Changes to a 74-residue minibinder against a bacterial thioredoxin, mutant by mutant

The target is thioredoxin from Salibacterium salarium.

Target sequence: MNEIDSDGFKNQSQGSTAVVFFYTPLCGTCKLAQQMMEHVEKIYDGFLFYKANINQVPDVAKKEKIESVPCLKLYKNGQVMETIYAFHSIPSLLKKLHPSLKQFIKTNK
Starting binder: MSEKREQIREALKELLEDIFYDDLDDFEYILDNFVEVVLDEEGAKFIIREAEEAKYSADDKTYAKYQKILNALN

All structures here are computed models, and each effect was judged by comparing how a structure predictor scored the interfaces, so nothing below was measured.

1. The first mutant was Asp23Ile/Asn33Glu, made on the starting binder as the parent. Asp23 sits in the loop after the binder's first helix, where it formed a salt bridge with the target's Lys106. Asn33, on helix 2, rested against the target's Ile43 and hydrogen-bonded to its backbone through its side chain. The mutant came out far behind in the prediction, and the parent stayed. The model couldn't place it on the target with any confidence, so there are no new contacts to read. One likely factor is that isoleucine has no charge to offer a lysine.

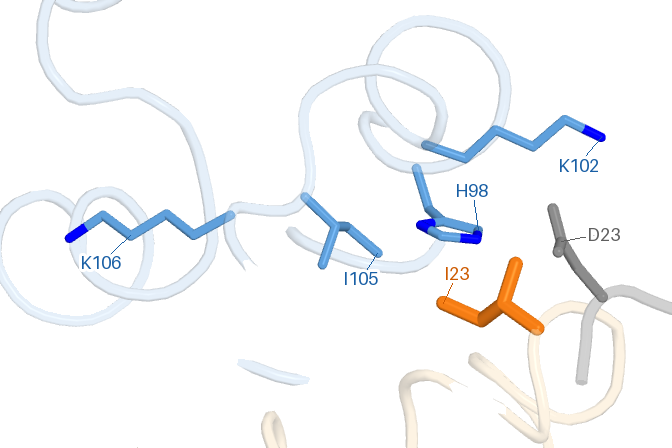
Close-up of Asp23Ile with the target's His98, Lys102, Ile105 and Lys106; the old side chain is gray, the new one orange and the target's residues blue. Only one of the repeated predictions is pictured each time, with dashes for its possible hydrogen bonds; the text counts only contacts that most of the models share.

2. Next came Asp26Glu/Tyr29Phe, both on helix 2. In the parent, Asp26 lay against the target's His98, while Tyr29 touched Ile105 and hydrogen-bonded to the backbone of Asp45. This mutant was predicted to bind more tightly, so both changes were carried forward into a new parent. Glu26 now hydrogen-bonded to His98 and also reached Lys102. Phe29 gave up the hydrogen bond but touched Tyr44 as well as Ile105, and the binder's Ile30 picked up Ile105. The longer acidic side chain probably helped by coming closer to a lysine, though the pair was only tested together.

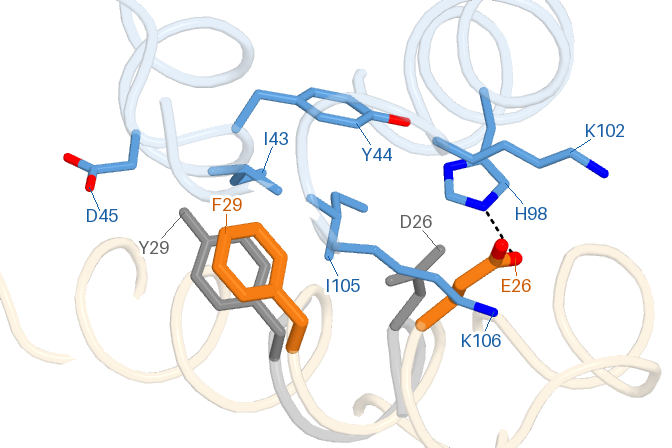
Close-up of Asp26Glu and Tyr29Phe with the target's Ile43, Tyr44, Asp45, His98, Lys102, Ile105 and Lys106.

3. Asp23Glu/Glu26Asp moved the longer acid from helix 2 to the loop. In the new parent, Asp23 was only marginally in contact with the target's Lys106, and Glu26 held His98 and Lys102. In the prediction this mutant fell far behind, so the parent was kept. Glu23 did form a salt bridge with Lys102 and touched His98, while Asp26 met His98 and Ile105. Elsewhere, Phe29 and Ile30 both lost Tyr44, and Asn33 lost its hydrogen bond to the backbone of Ile43. Negative charge was conserved overall, so charge alone can't explain the drop; the lost helix 2 contacts may.

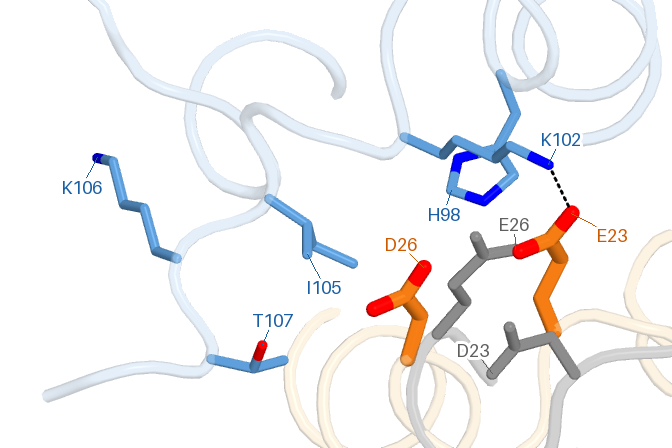
Close-up of Glu26Asp and Asp23Glu with the target's His98, Lys102, Ile105, Lys106 and Thr107.

4. Asp23Leu/Asn33Met replaced two polar residues with hydrophobic ones. Asp23 was still only lightly in contact with Lys106, and Asn33 still had its hydrogen bond to the backbone of the target's Ile43. The predicted binding was far weaker, and the parent stood. No trustworthy placement came out of the model. Methionine can't replace asparagine's side-chain hydrogen bond, and leucine can't pair with a lysine, so either loss could have contributed.

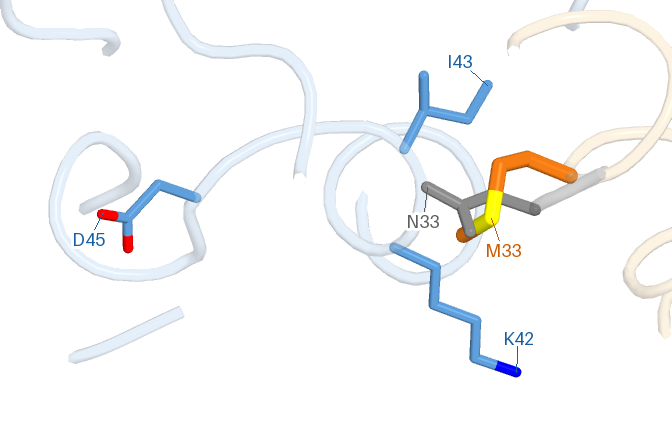
Close-up of Asn33Met with the target's Lys42, Ile43 and Asp45.

5. Arg49Trp/Glu50Trp put two large aromatics side by side on helix 3. Arg49 had touched the target's Leu32. Glu50 had sat against Ser89 and Ile90, with its side chain hydrogen-bonded to the backbone of Ile90. The mutant was predicted to bind much more weakly than the parent, which remained in place. Its position on the target was too uncertain to interpret. Tryptophan is much bulkier than glutamate and carries no charge, so it was probably a poor stand-in at position 50, but the two changes weren't separated.

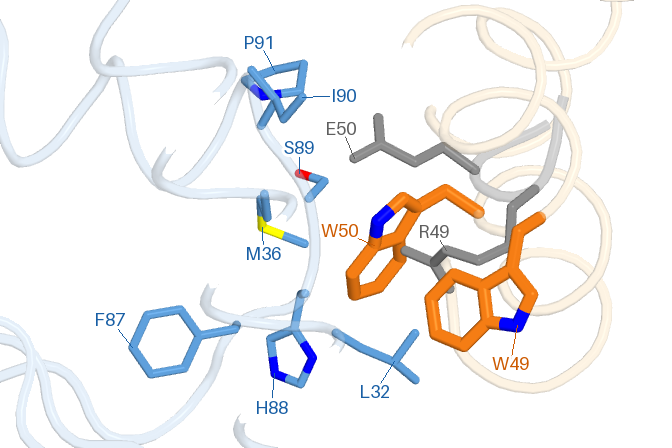
Close-up of Glu50Trp and Arg49Trp with the target's Leu32, Met36, Phe87, His88, Ser89, Ile90 and Pro91.

6. Asn33Leu/Glu50Leu changed two residues that each hydrogen-bonded to the target's backbone, Asn33 at Ile43 and Glu50 at Ile90. The result was again far behind the parent in the prediction, and neither change was kept. The model gave no reliable docking to inspect. Leucine has no polar group in its side chain, so both hydrogen bonds would have been impossible, which is the likeliest reason.

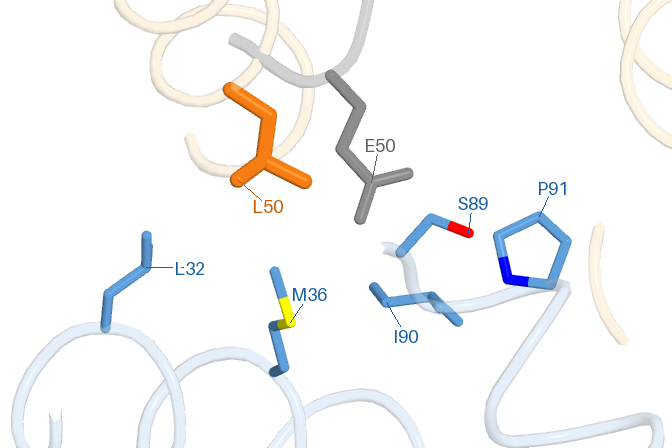
Close-up of Glu50Leu with the target's Leu32, Met36, Ser89, Ile90 and Pro91.

7. Ile30Val/Phe46Gln trimmed one hydrophobic residue and replaced another with a polar one. Ile30, on helix 2, touched the target's Ile43, Tyr44, His98 and Ile105. Phe46, on helix 3, covered Leu32, Gln35, Met36 and His39. The mutant came out ahead in the prediction, and both changes went into the new parent. Val30 kept Ile43 and Tyr44, and Gln46 touched His39 and Ile90. Glu26 exchanged His98 for Ile105, Arg49 let go of Leu32, and Asp23 gained a salt bridge with Lys102. That salt bridge may account for some of the gain, but several contacts were lost too, so the contacts alone don't fully explain it.

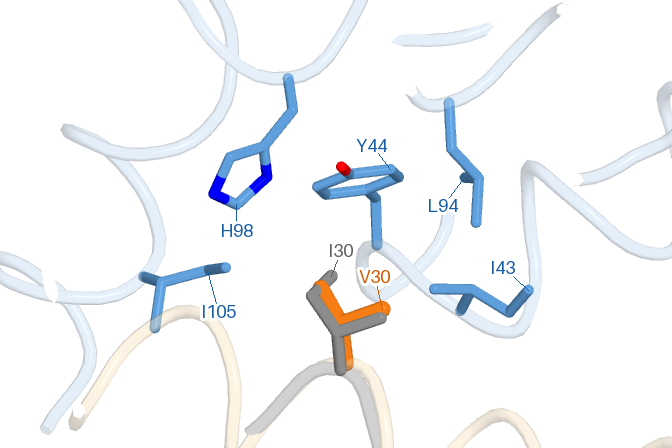
Close-up of Ile30Val with the target's Ile43, Tyr44, Leu94, His98 and Ile105.

8. Glu26Ala/Asn33Asp came next. Glu26 now touched the target's Lys102, Ile105 and Lys106, and Asn33 held Ile43 as before. This mutant was predicted to bind far more weakly, and the parent was retained. Ala26 was left with a faint contact to Ile105. Asp33 still lay against Ile43 but lost the hydrogen bond to its backbone, and Asp23 lost its salt bridge with Lys102. Alanine is small and uncharged, so it probably gave the two lysines nothing to hold.

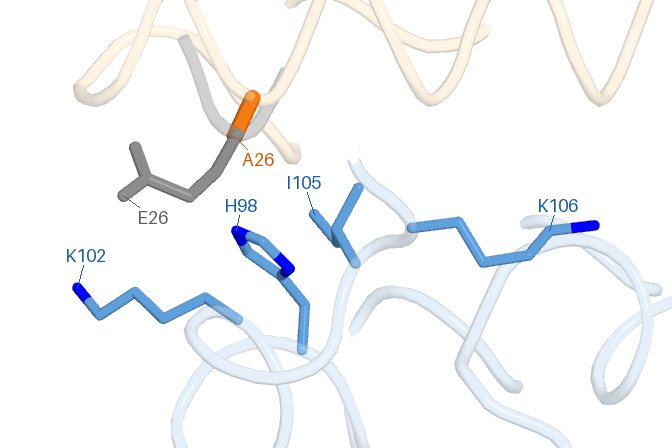
Close-up of Glu26Ala with the target's His98, Lys102, Ile105 and Lys106.

9. Phe27Asp/Glu42Pro altered two residues at the margin. Phe27, on helix 2, had no lasting contact with the target, and Glu42, on helix 3, only grazed His39. The prediction put this mutant level with the parent, so the parent wasn't replaced. Asp27 hydrogen-bonded to His98, and the backbone of Pro42 hydrogen-bonded to His39. Against that, Asp23 lost its salt bridge with Lys102. The gains and the loss may simply have offset each other.

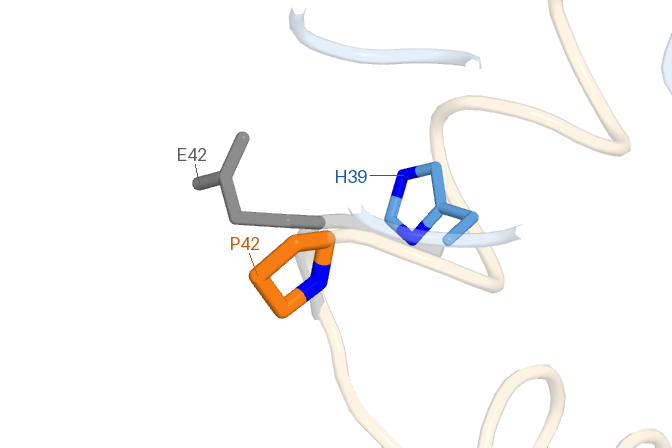
Close-up of Glu42Pro with the target's His39.

10. Phe20Leu/Phe34Tyr tested two aromatic positions. Phe20, in the loop beside Asp23, touched the target's Leu94 and His98. Phe34, on helix 2, sat among Ile43, Ile90 and Leu94. There was no real difference from the parent in the prediction, and the changes weren't carried forward. Leu20 and Tyr34 kept every one of those contacts, though Asp23 again lost Lys102. Both replacements are still sizeable and largely hydrophobic, which probably explains why they were tolerated.

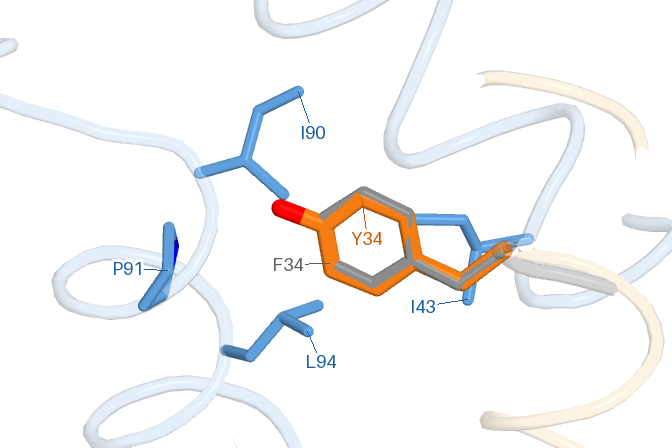
Close-up of Phe34Tyr with the target's Ile43, Ile90, Pro91 and Leu94.

11. Ile19Arg/Asp25Ile paired a contact residue with a bystander. Ile19, on helix 1, touched the target's Pro91 and Lys95, while Asp25, at the start of helix 2, had no steady contact. The mutant came out behind in the prediction, and the parent stayed. Arg19 lost both of its contacts, and Ile25 made none. Phe20 moved from His98 to Lys95, and Asp23 lost its salt bridge. A positive charge next to Lys95 would be expected to repel, which fits arginine ending up away from the surface.

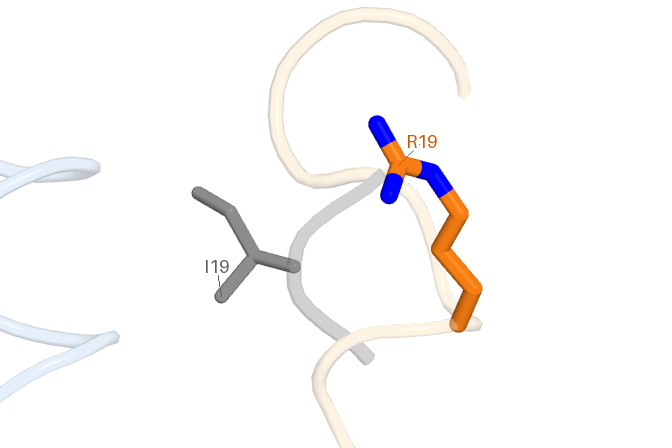
Close-up of Ile19Arg, with the old binder laid onto the new pose and no target residue close enough to be drawn.

12. Asn33Glu/Gln46Glu added two negative charges. Asn33 had its usual hydrogen bond to the backbone of the target's Ile43, and Gln46 touched His39 and Ile90. The mutant was predicted to bind more weakly than the parent, which was kept. Glu33 still lay against Ile43 but without the hydrogen bond, and Glu46 was reduced to slight contact with Met36 and Ile90. Asp23 also lost Lys102. The missing hydrogen bond is a plausible cause, though the change at 46 may have added to it.

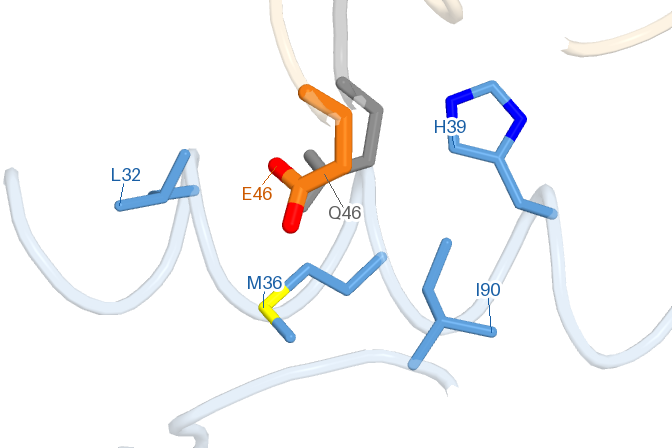
Close-up of Gln46Glu with the target's Leu32, Met36, His39 and Ile90.

13. Phe20Leu/Val37Ala brought back the leucine in the loop, this time with a smaller residue on helix 2. Phe20 touched Leu94 and His98, and Val37 touched the target's His39. The predicted binding dropped a long way, and the parent stood. The model was too unsure of the binding position to show new contacts. Since Phe20Leu had cost nothing beside Phe34Tyr, suspicion falls on Val37Ala, where alanine offers less hydrophobic surface, but it was never tested alone.

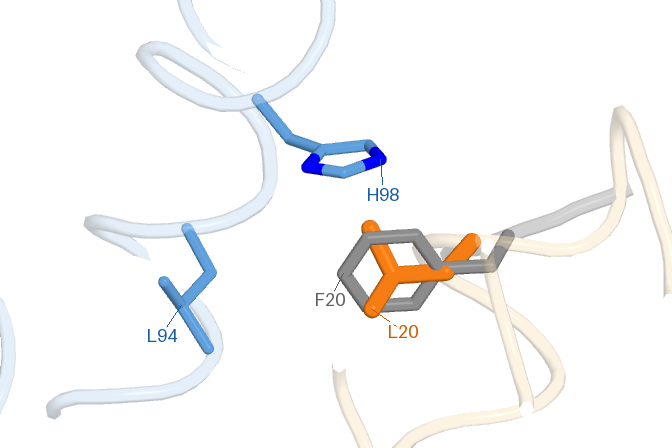
Close-up of Phe20Leu with the target's Leu94 and His98.

14. Glu26Thr/Phe34Val shortened two helix 2 side chains. Glu26 had covered Lys102, Ile105 and Lys106, and Phe34 had filled the space among Ile43, Ile90 and Leu94. In the prediction this mutant came out far behind the parent, which was kept. Thr26 touched only Ile105, and Val34 had just weak contact with Ile43 and Leu94. Lost size probably mattered at 34, given that the similarly large tyrosine had kept all three contacts there.

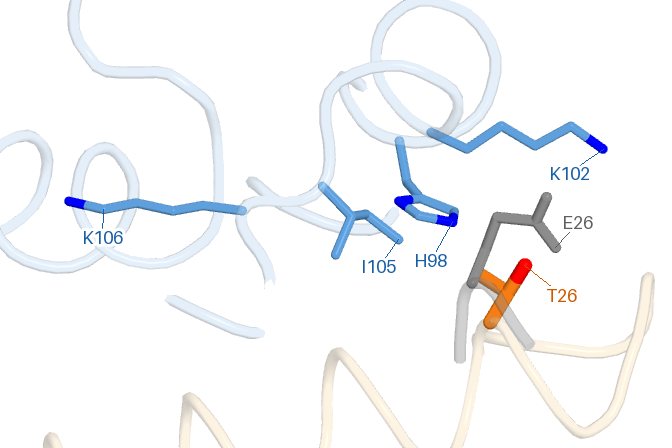
Close-up of Glu26Thr with the target's His98, Lys102, Ile105 and Lys106.

15. Asp25Gln/Glu50Arg joined a residue without steady target contact to one that had it. Glu50 still touched Ser89 and Ile90 and hydrogen-bonded to the backbone of Ile90. The mutant was predicted to bind far more weakly, so the parent was unchanged. Its modelled placement couldn't be trusted. Arginine reverses the charge of glutamate and is longer, so it probably couldn't take over the same role.

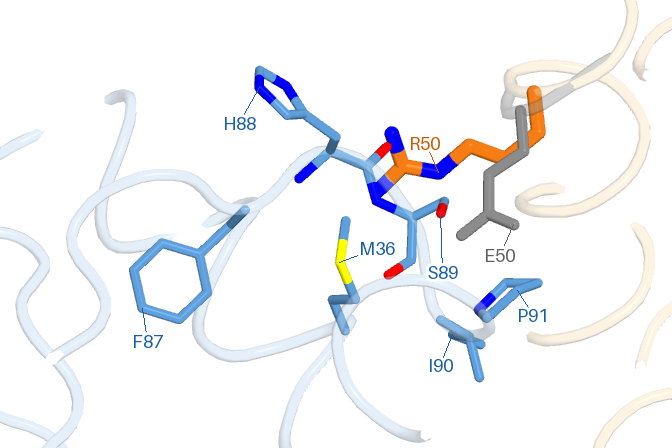
Close-up of Glu50Arg, with the variant laid onto the earlier design's pose, and the target's Met36, Phe87, His88, Ser89, Ile90 and Pro91.

16. Phe29Met/Tyr66Arg changed helix 2 and helix 4. Phe29 touched the target's Ile105, and Tyr66 only brushed Ser89 and Pro91. This one, too, fell far behind in the prediction, and the parent remained. Yet Met29 still touched Ile105, Arg66 hydrogen-bonded to Ser89, and Asn33 gained a hydrogen bond to the backbone of Lys106. Val30 did lose Tyr44, but the contacts don't explain so large a drop.

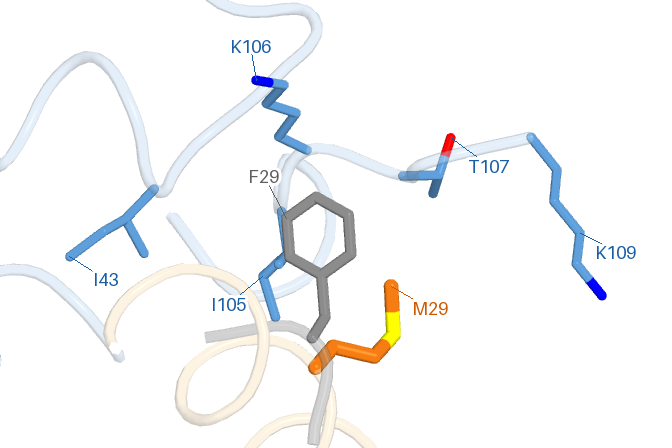
Close-up of Phe29Met with the target's Ile43, Ile105, Lys106, Thr107 and Lys109.

17. Phe20Trp/Gln46Lys enlarged the loop aromatic and put a positive charge on helix 3. Phe20 touched Leu94 and His98, and Gln46 touched His39 and Ile90. The mutant was predicted to bind much more weakly than the parent, which was kept. Trp20 lost Leu94 and had only slight contact with His98. Lys46 met Met36 and His39, and Asp23 lost its salt bridge with Lys102. Tryptophan was probably too large for the spot that phenylalanine and leucine could both use.

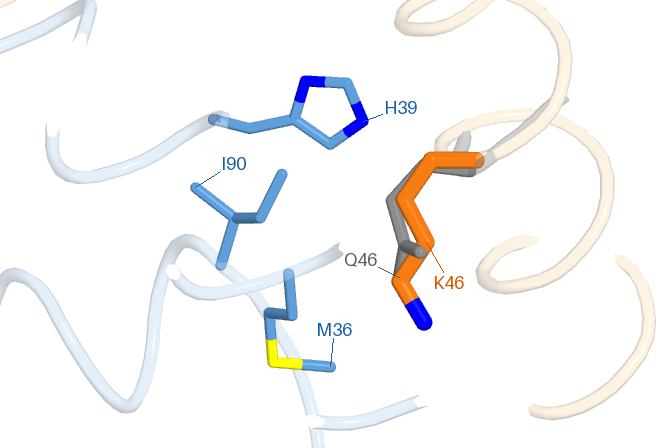
Close-up of Gln46Lys with the target's Met36, His39 and Ile90.

18. Val30Thr/Glu42Arg was tried next. Val30 touched Ile43 and Tyr44, and Glu42 only skimmed the target's His39. The mutant came out behind in the prediction, and neither change was kept. Thr30 held Ile43 but lost Tyr44, Arg42 ended up close to the target's Lys42, and Glu26 lost both Lys102 and Ile105. Repulsion between the two positive charges is a likely contributor.

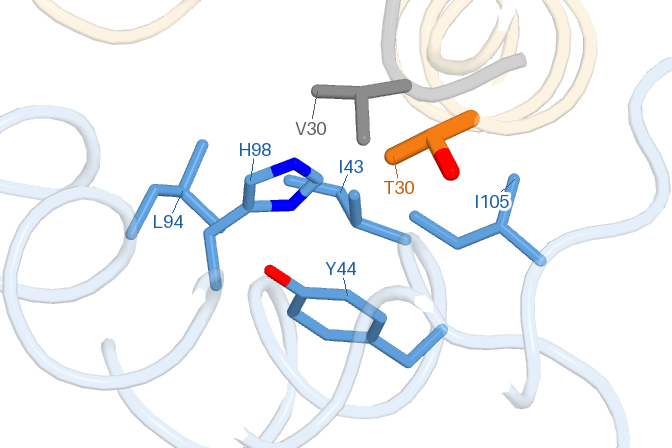
Close-up of Val30Thr with the target's Ile43, Tyr44, Leu94, His98 and Ile105.

19. Ile19Gln/Glu50Tyr changed helix 1 and helix 3. Ile19 touched Pro91 and Lys95, and Glu50 kept its place at Ser89 and Ile90. The prediction placed the mutant far behind, and the parent stayed as it was. Here as well, no dependable binding position emerged. Glutamine is polar where isoleucine had been hydrophobic, which may have weakened the contact with Pro91, but the change at 50 could equally be responsible.

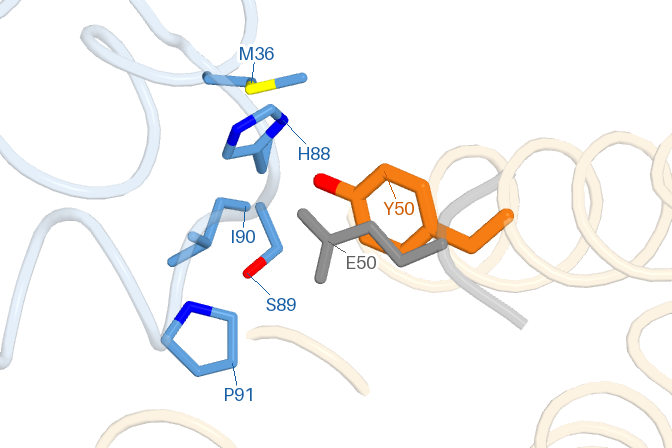
Close-up of Glu50Tyr with the target's Met36, His88, Ser89, Ile90 and Pro91.

The best design overall was therefore the mutant from paragraph 7, which carries Asp26Glu, Tyr29Phe, Ile30Val and Phe46Gln. It is predicted to bind far more tightly than the starting binder, and its modelled interface is a confident one.

Final binder: MSEKREQIREALKELLEDIFYDDLDEFEFVLDNFVEVVLDEEGAKQIIREAEEAKYSADDKTYAKYQKILNALN

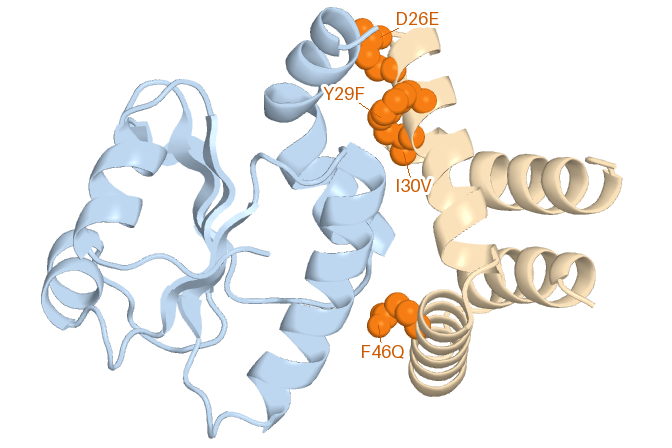
The whole final complex, with the target in pale blue, the binder in pale orange, and the side chains that differ from the start as orange spheres.

As for what this target wants from a binder, the predictions favor acids facing the target's Lys102 and Lys106: aspartate at 23 and glutamate at 26. Every other residue tried at either position in a later mutant came out behind, though always alongside a second change. They also favor asparagine at 33 and glutamate at 50, whose side chains hydrogen-bond to the backbone of Ile43 and Ile90. Acidic and hydrophobic replacements at 33 all fell behind, as did aromatic, leucine and arginine replacements at 50.

Between these polar anchors, the predictions favor hydrophobic side chains of the right size. Position 34 seems to need a large aromatic, since tyrosine held level and valine didn't. Position 20 accepted leucine in one pairing, but tryptophan looked too big. Isoleucine at 19, phenylalanine at 29, and valine at 30 and 37 are the safest choices on this evidence, which is thinner because each change there came with another. At 46, neutral glutamine did better than either charged residue tried.

What to avoid, then, is extra positive charge near the target's Lys42 and Lys95, the loss of the hydrogen bonds to Ile43 and Ile90, and the assumption that more hydrophobic bulk will help. Position 42 tolerated proline but not arginine, each in a pair, so the edge of the interface may be the freer place to experiment.